Minibinder design against Strongyloides ribosome-binding factor A

Target, ribosome-binding factor A from Strongyloides: MNYNIEVEKKLKRNLTKFKHIIDGIVQDIVYKEINNIVMYKKVNSTSDISDILKPYVIELSLLVEKRNNIDFKNISFIELSELEFQKEILRQLIITLRNKLGNLYIETLNVEKNDNLLKQSKSNKTSILKHLKKILFH

Starting minibinder, 82 residues: MRLSGRRFLILFYVMVSEDLEERAEKAAKSNPEIAEEFRRALYLFSDKVRDILSRNLSDEEIFAELRKLKKEFAEFQRRRRR

Predicted structure:
Amino acid sequence: MNYNIEVEKKLKRNLTKFKHIIDGIVQDIVYKEINNIVMYKKVNSTSDISDILKPYVIELSLLVEKRNNIDFKNISFIELSELEFQKEILRQLIITLRNKLGNLYIETLNVEKNDNLLKQSKSNKTSILKHLKKILFH
Amino acid sequence: MRLSGRRFLILFYVMVSEDLEERAEKAAKSNPEIAEEFRRALYLFSDKVRDILSRNLSDEEIFAELRKLKKEFAEFQRRRRR
Repeated sequence: MNYNIEVEKKLKRNLTKFKHIIDGIVQDIVYKEINNIVMYKKVNSTSDISDILKPYVIELSLLVEKRNNIDFKNISFIELSELEFQKEILRQLIITLRNKLGNLYIETLNVEKNDNLLKQSKSNKTSILKHLKKILFH
Repeated sequence: MRLSGRRFLILFYVMVSEDLEERAEKAAKSNPEIAEEFRRALYLFSDKVRDILSRNLSDEEIFAELRKLKKEFAEFQRRRRR
């Protein structure tokens, strides 16, 4: 295809026009990842956050490289559009998921701090109830 | 009950629909037969997307159908490149 300013304008318009679909995809993936963490993993450090994000960051890097090396003579507008939507989905996913994982990590630290304060001032029965609440939330 | 497959299918459909409608509009005065071919293609892809959505498929099944649709549309584009 002939890549020009009109193609670029159409891509930008379509990214805006279909943003609600992109947002839905991002939220579906975020929901799946958060549920996996609740069921199978814990976020105990910033390293855990980095590990969860890593496959998405790698995929985005691959798509950026693919975009930079496009032979426009051999690509259709739809194929270019799909690549640009995939890149935008991953960008929004990484931002959104990083923020939610960060909030989960901060919440985990606050629960542990409050638990330690209660241990200093309360009986073992109170400590057991706090541990049960901690398990149920995480 | 995750709908990621359905959303990716809809995203592909709206991109294709936008392109086919624009091509049909551009061809309408100068080549009405080509404009009608683009409209027929839109109807065919729309019917296929509705059929896929009606079948209550899993995400994996929807991605398989989407790959088939992408292949079919690429063949349509190749035939219309000239």

The site was a helical surface with a nonpolar middle (target Phe18, Ile21, Ile25, Ile78, Phe85 and Ile89) bordered by charges (target Lys10, Arg13, Lys17, Asp28 and Glu82). The starting binder covered it mainly with helix 1, assisted by Lys70 and Phe73 of helix 3. All structures and effects on binding were computed, not measured. Below, mutated positions belong to the binder, and the residues they touch belong to the target.

1. Phe8→Pro/Glu18→Gln changed two helix 1 residues of the starting design. Phe8 had rested on target Ile25 and Ile89, and Glu18 had formed salt bridges with Arg13 and Lys17. The calculation strongly disfavored the pair and gave no reliable binding pose. Proline lacks the backbone NH that a helix needs and may have distorted helix 1, though the loss of the ring or the charge could also have mattered.

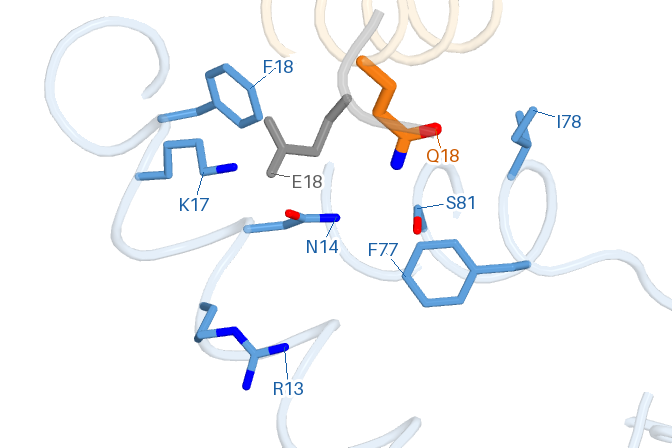
Glu18→Gln near target Arg13, Lys17 and Phe18, with the old side chain in gray, the new one in orange and target residues in blue. The close-ups each come from a single predicted structure, whose polar contacts are dashed; the text follows the consensus of the predictions, so the two can differ.

2. Phe12→His replaced a ring that lay against target Glu82. Predicted affinity was lower, and the starting design remained the current lead. The variant could not be placed with confidence, so there were no contacts to explain the loss.

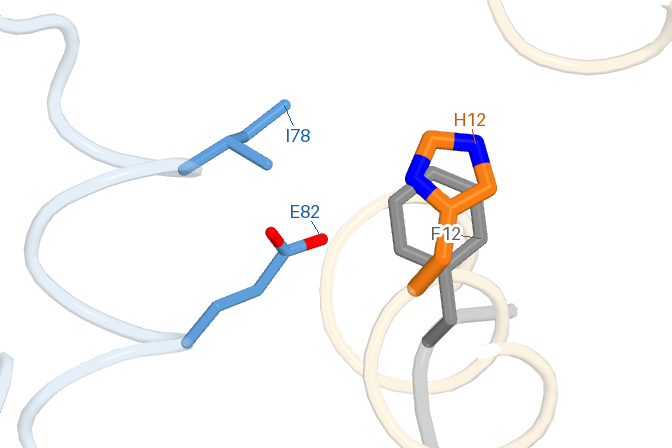
Phe12→His beside target Ile78 and Glu82.

3. Phe12→His/Met15→Leu/Glu18→Asn altered successive turns of helix 1. Phe12 had touched target Glu82, Met15 had lain across Ser81, Glu82 and Phe85, and Glu18 had paired with Arg13 and Lys17. This combination was favored by the calculation and became the current lead. His12 hydrogen-bonded to Glu82, Leu15 kept the methionine's partners, and Asn18 hydrogen-bonded to Lys17 while leaning on target Phe18. The pose shifted: binder Phe8 moved from Ile25 and Ile89 to Gln86, Leu3 reached Ile89, and Arg7 left Gly24. Since His12 alone had been disfavored, its effect probably depended on its neighbors, but no single mutation could be credited.

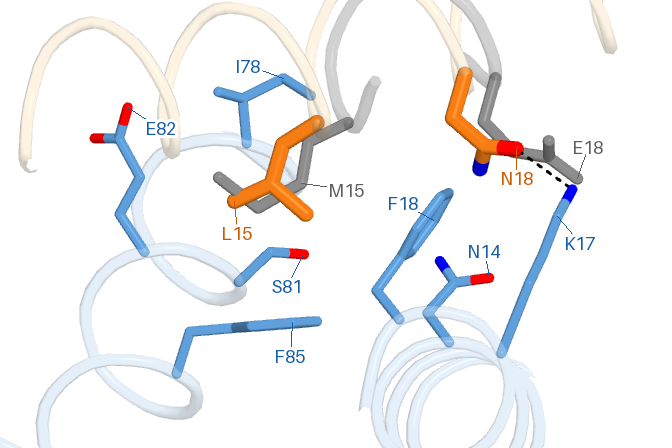
Met15→Leu and Glu18→Asn with target Lys17, Phe18, Ser81, Glu82 and Phe85.

4. Met1→Phe changed the binder's first residue, in a loop, whose backbone had hydrogen-bonded to target Glu59. Predicted affinity was higher, and the mutation was carried forward. The ring settled among target Ile29, Tyr56, Glu59 and Leu90, suggesting that a rigid aromatic group buried this largely nonpolar patch better than flexible methionine. Elsewhere, binder Asp19 gained a salt bridge to Lys10, and Arg7 lost its packing against Asp28 while keeping the charge pair.

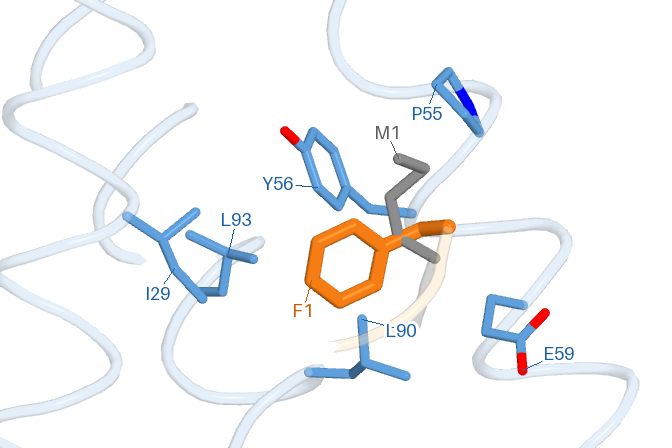
Met1→Phe among target Ile29, Tyr56, Glu59 and Leu90.

5. Lys26→Glu reversed the charge of a helix 1 residue that had no lasting contact with the target. The calculation showed essentially no change, and the mutation was not kept. Glutamate found no partner either, as expected for a position away from the interface.

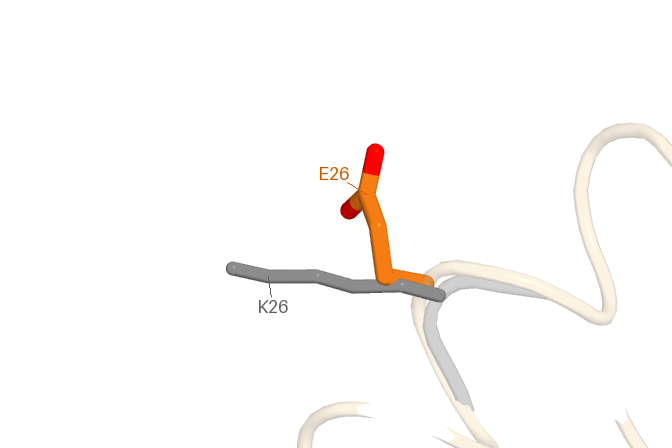
Lys26→Glu, with no target residue near enough to draw.

6. Arg7→Ser/Leu11→Ile replaced an arginine salt-bridged to target Asp28 and a leucine resting on Phe85. The calculation favored the pair, which joined the current lead. Ser7 only grazed Ile25, while Ile11 contacted Glu82, Phe85 and Ile89. Binder Phe1 added Pro55 and Leu93, and Leu3 added Gln86, although Val16 lost its packing on Ile78 and Asp19 its bridge to Lys10. Closer nonpolar packing may have outweighed the lost salt bridges, which often contribute little when exposed to water. Neither mutation was tested alone.

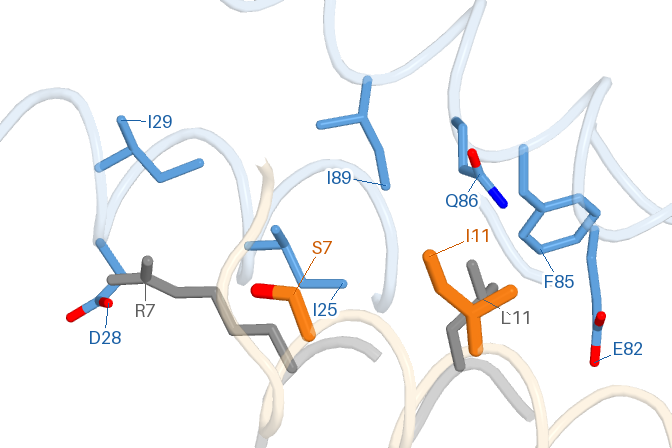
Arg7→Ser and Leu11→Ile with target Ile25, Asp28, Glu82, Phe85 and Ile89.

7. Leu15→Tyr put a large aromatic side chain where leucine had met target Ser81, Glu82 and Phe85. It was predicted to be damaging, so leucine stayed. Tyrosine kept Ser81 and Phe85 and reached target Asn14 and Phe18, but gave up Glu82; binder Phe73 gained Ile78. The added contacts did not compensate, perhaps because the long, polar-tipped ring fitted this space less well than an aliphatic group.

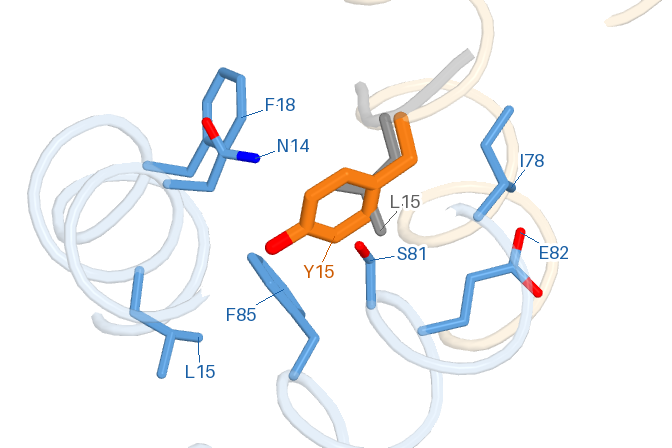
Leu15→Tyr among target Asn14, Phe18, Ser81, Glu82 and Phe85.

8. Phe8→Lys exchanged the ring lying on target Gln86 for a flexible, charged chain. The mutation was predicted to be tolerated, with no gain, and was not adopted. Lysine only brushed Gln86, which suggested that the ring contributed little in this pose.

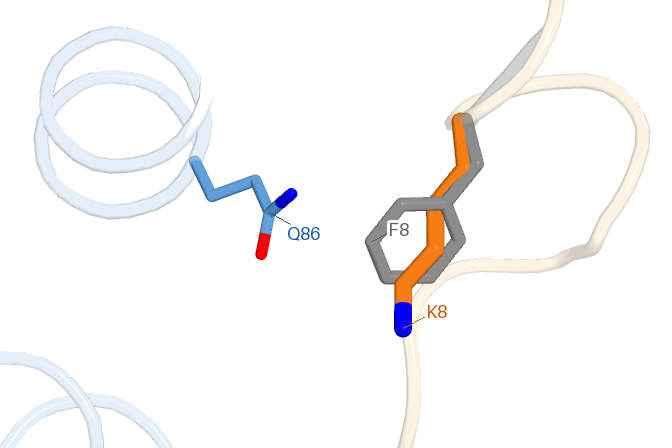
Phe8→Lys next to target Gln86.

9. Glu22→Trp replaced the salt-bridge partner of target Lys10. Predicted affinity stayed about level, and the current lead stood. Tryptophan made no persistent contact, while binder Leu15 picked up target Asn14. The peripheral salt bridge appeared to be worth little.

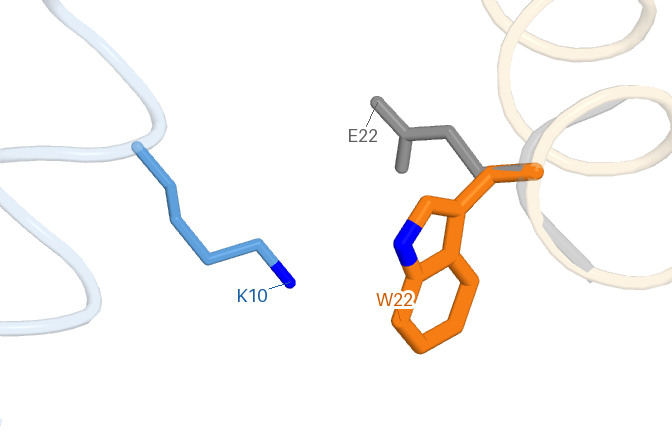
Glu22→Trp near target Lys10.

10. Leu3→Met altered a loop residue that lay against target Gln86 and Leu90. The calculation had no real preference, so Leu3 was retained. Methionine touched Gln86 and Ile89, and binder Ile11 gained Ile25. One medium-sized nonpolar side chain could apparently stand in for another here.

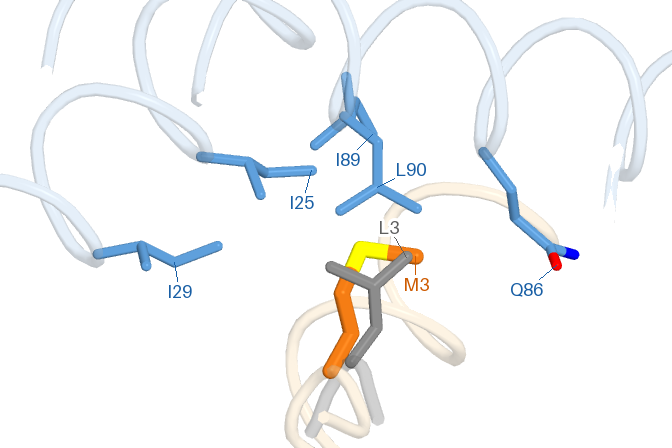
Leu3→Met with target Gln86, Ile89 and Leu90.

11. Phe1→Tyr/Leu3→Arg/Leu15→Glu made three positions more polar. Phe1 had sat among target Ile29, Pro55, Tyr56, Glu59, Leu90 and Leu93; Leu3 had touched Gln86 and Leu90; and Leu15 had covered Ser81, Glu82 and Phe85. Predicted affinity was far lower, and the variant, which had no dependable pose, was dropped. Burying charges is costly, and Glu15 may also have been repelled by target Glu82, but the three effects could not be separated.

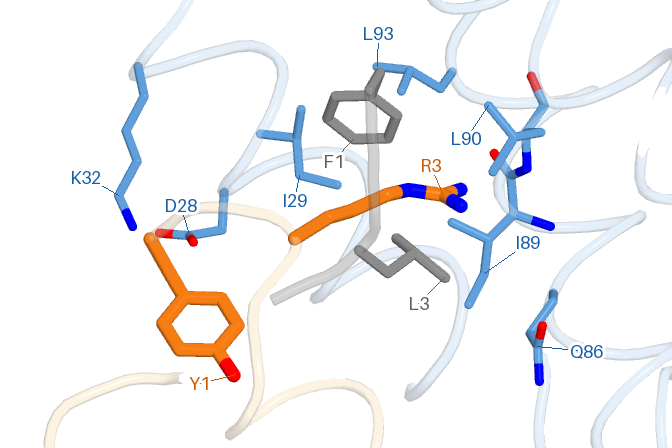
Phe1→Tyr and Leu3→Arg, laid onto the earlier design's pose, near target Ile29, Gln86, Leu90 and Leu93.

12. Ser7→Thr/Ile10→Phe enlarged two residues that only skimmed the target, Ser7 at Ile25 and Ile10 at Ile21 and Ile25. The pair was predicted to be neutral and was not carried forward. Thr7 remained marginal, and Phe10 packed against both isoleucines, while binder Phe1 lost Glu59. Any benefit from the new packing may have been small or offset elsewhere.

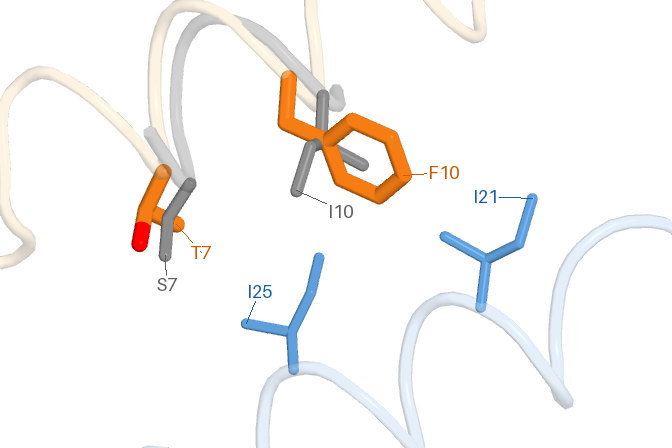
Ser7→Thr and Ile10→Phe facing target Ile21 and Ile25.

13. Glu22→Ser put a small, uncharged residue in place of the glutamate paired with target Lys10. Computed affinity hardly moved, and Glu22 stayed. Serine had no stable partner. Together with round 9, this suggested that neither size nor negative charge mattered much here.

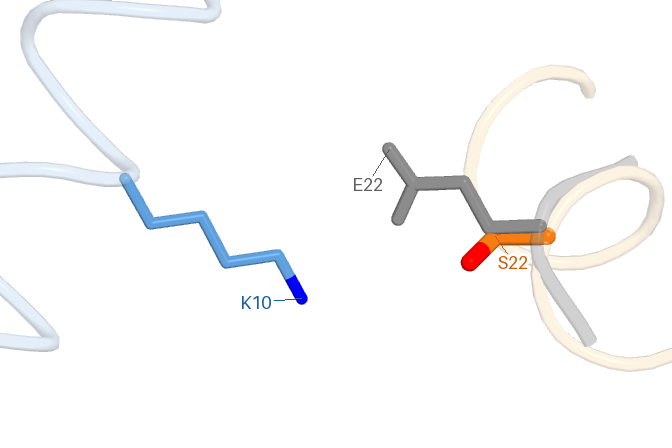
Glu22→Ser near target Lys10.

14. Leu3→Trp/Ile10→Val/Leu-free position 11's Ile11→Phe resized three nonpolar residues. Leu3 had contacted target Gln86 and Leu90, Ile10 had grazed Ile21 and Ile25, and Ile11 had sat on Glu82, Phe85 and Ile89. The set was strongly disfavored by the calculation and discarded. Trp3 added Ile89, Phe11 added Ile25 and Gln86, and Val10 just reached Ile21, but binder Phe1 lost Ile29 and Leu93. The bulkier rings may have pried Phe1 partly off its patch, so that more local contact came with a poorer overall fit.

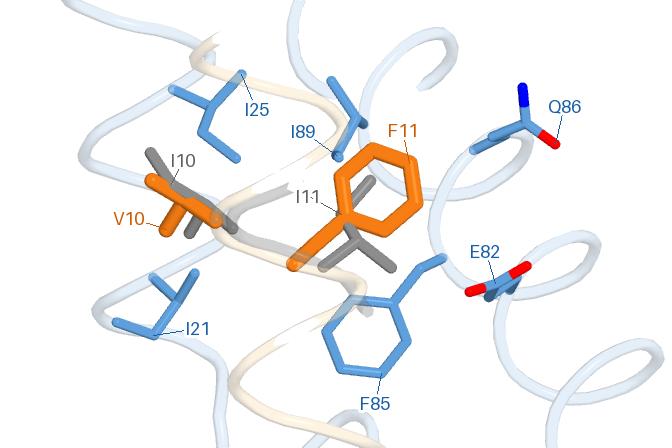
Ile10→Val and Ile11→Phe with target Ile21, Ile25, Phe85 and Ile89.

15. Leu3→Ser/Phe8→Gln placed polar groups at two positions that had touched target Gln86, with Leu3 also meeting Leu90. Predicted affinity was lower, leaving the current lead unchanged. Ser3 made no lasting contact, and Gln8 only brushed Gln86. Binder Phe1 lost Pro55 and Leu93 but gained a backbone hydrogen bond to Glu59, and Ile11 reached Ile25. Because position 8 had tolerated lysine, the loss of Leu3 was the likelier cause, possibly through poorer seating of Phe1.

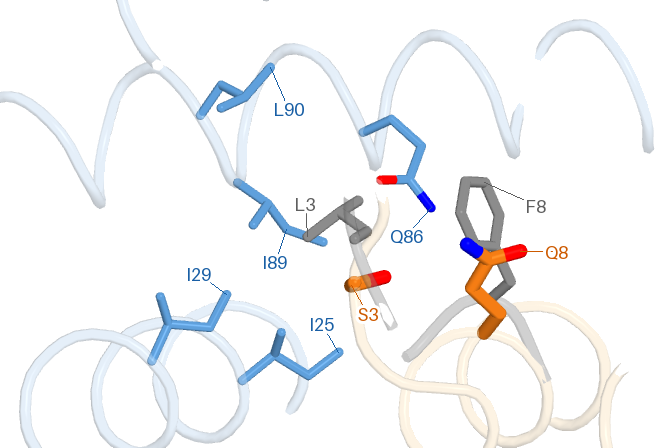
Leu3→Ser and Phe8→Gln near target Gln86, Ile89 and Leu90.

16. Leu15→Ile moved the branch point of the side chain lying on target Ser81, Glu82 and Phe85. The exchange was predicted to be tolerated but offered no advantage, and leucine was kept. Isoleucine held the same partners and added Ile78, which binder Val16 now packed against too. Either aliphatic shape seemed to fill the space adequately.

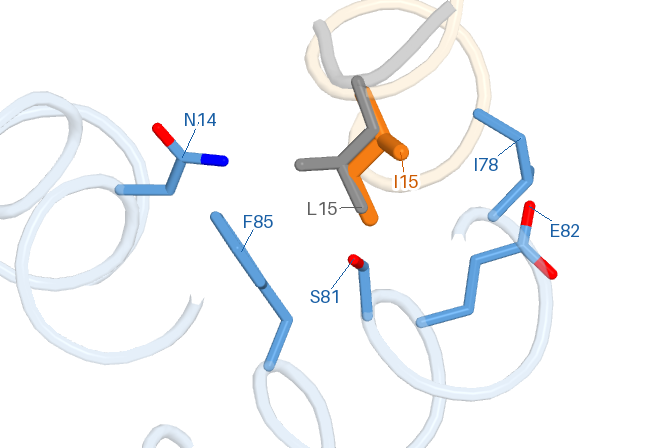
Leu15→Ile among target Ile78, Ser81, Glu82 and Phe85.

17. Leu15→Asp/Val16→Gln/Lys70→Pro involved helices 1 and 3. Leu15 had rested on target Ser81, Glu82 and Phe85, Val16 had lightly touched Ile78, and Lys70 had formed a salt bridge with Glu82. The combination was predicted to be severely damaging and was set aside, with no trustworthy pose. Plausibly, it brought a negative charge close to Glu82 while removing a positive one, and proline may have disrupted helix 3.

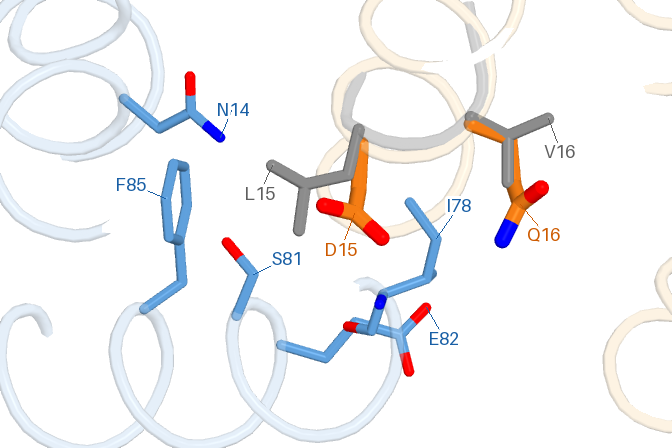
Leu15→Asp and Val16→Gln, laid onto the earlier design's pose, beside target Ile78, Glu82 and Phe85.

18. Phe8→Gln/Ile11→Lys/Glu22→Arg made helix 1 more positive. Phe8 had touched target Gln86, Ile11 had lain on Glu82, Phe85 and Ile89, and Glu22 had paired with Lys10. Predicted affinity was much lower, no confident placement emerged, and the variant was rejected. Positions 8 and 22 had accepted other residues, so the main suspect was the charge of Lys11 against nonpolar Phe85 and Ile89. Repulsion between Arg22 and target Lys10 could have contributed.

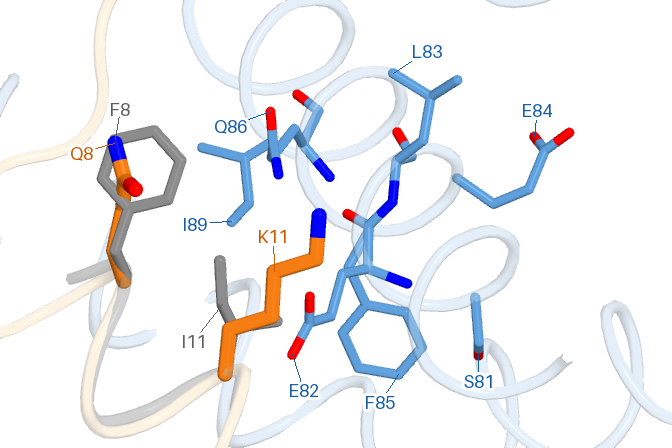
Phe8→Gln and Ile11→Lys, laid onto the earlier design's pose, near target Glu82, Phe85, Gln86 and Ile89.

19. Val14→Asp/Leu15→Ile changed adjacent residues, Val14 having contacted target Phe18 and Ile21, and Leu15 having contacted Ser81, Glu82 and Phe85. The calculation heavily disfavored the pair, and it was not kept. Asp14 retained only Phe18, while Ile15 made the same contacts as in round 16. Binder Phe1 lost Ile29 and Leu3 lost both partners, although Ile11 gained Ile25 and Val16 gained Ile78. As Ile15 alone had been tolerated, Asp14 was probably responsible, placing a carboxylate on a nonpolar surface.

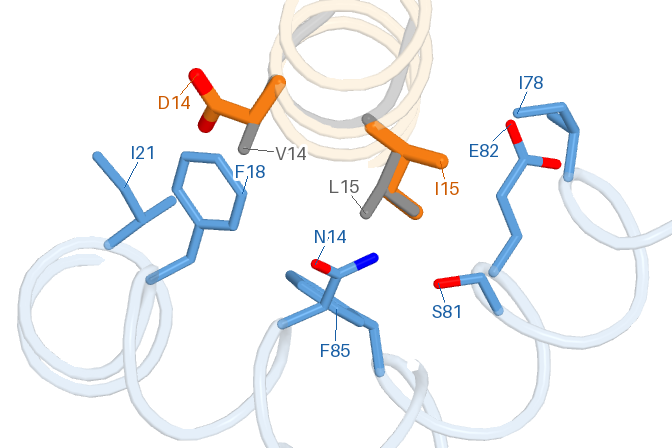
Val14→Asp and Leu15→Ile with target Phe18, Ile21, Ile78 and Phe85.

The best design was the lead from round 6, carrying Met1→Phe/Arg7→Ser/Leu11→Ile/Phe12→His/Met15→Leu/Glu18→Asn. Its predicted affinity was far higher than that of the starting design, and its interface was modelled with confidence.

Final sequence: FRLSGRSFLIIHYVLVSNDLEERAEKAAKSNPEIAEEFRRALYLFSDKVRDILSRNLSDEEIFAELRKLKKEFAEFQRRRRR

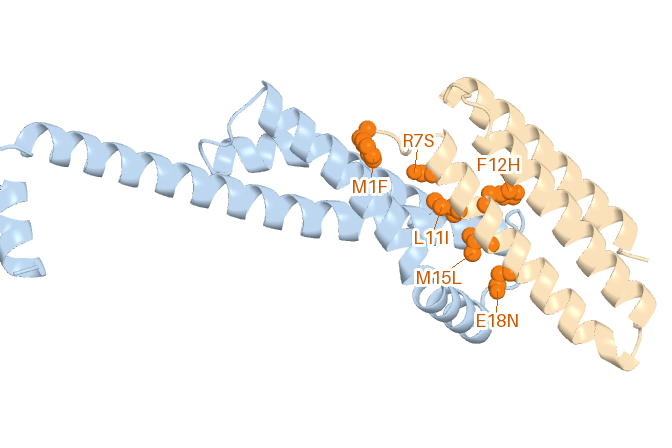
The final complex, with the target in pale blue, the binder in pale orange and side chains that differ from the start as orange spheres.

Overall, the predictions favored a binder with two nonpolar contact regions. In the N-terminal loop, aromatic Phe1 covered the target patch around Ile29, Tyr56, Leu90 and Leu93, supported by leucine or methionine at position 3. Along helix 1, compact aliphatic residues (Ile11, Val14, and leucine or isoleucine at 15) covered target Phe18, Ile21, Phe85 and Ile89. Polar contacts flanked them, with binder His12 and Lys70 engaging Glu82 and Asn18 engaging Lys17, though their individual benefit was not established. Binder positions 8, 22 and 26 accepted quite different side chains, and the salt bridges to target Lys10 and Asp28 appeared dispensable.

The calculation disfavored variants with a charge at binder position 3, 11, 14 or 15, serine at 3, large rings at 3 and 11 together or at 15, or proline within a helix. Most of these were tested only in combination. Extra contacts alone did not ensure higher predicted affinity, and the preferred pattern was nonpolar side chains sized so that both regions could sit on the target together.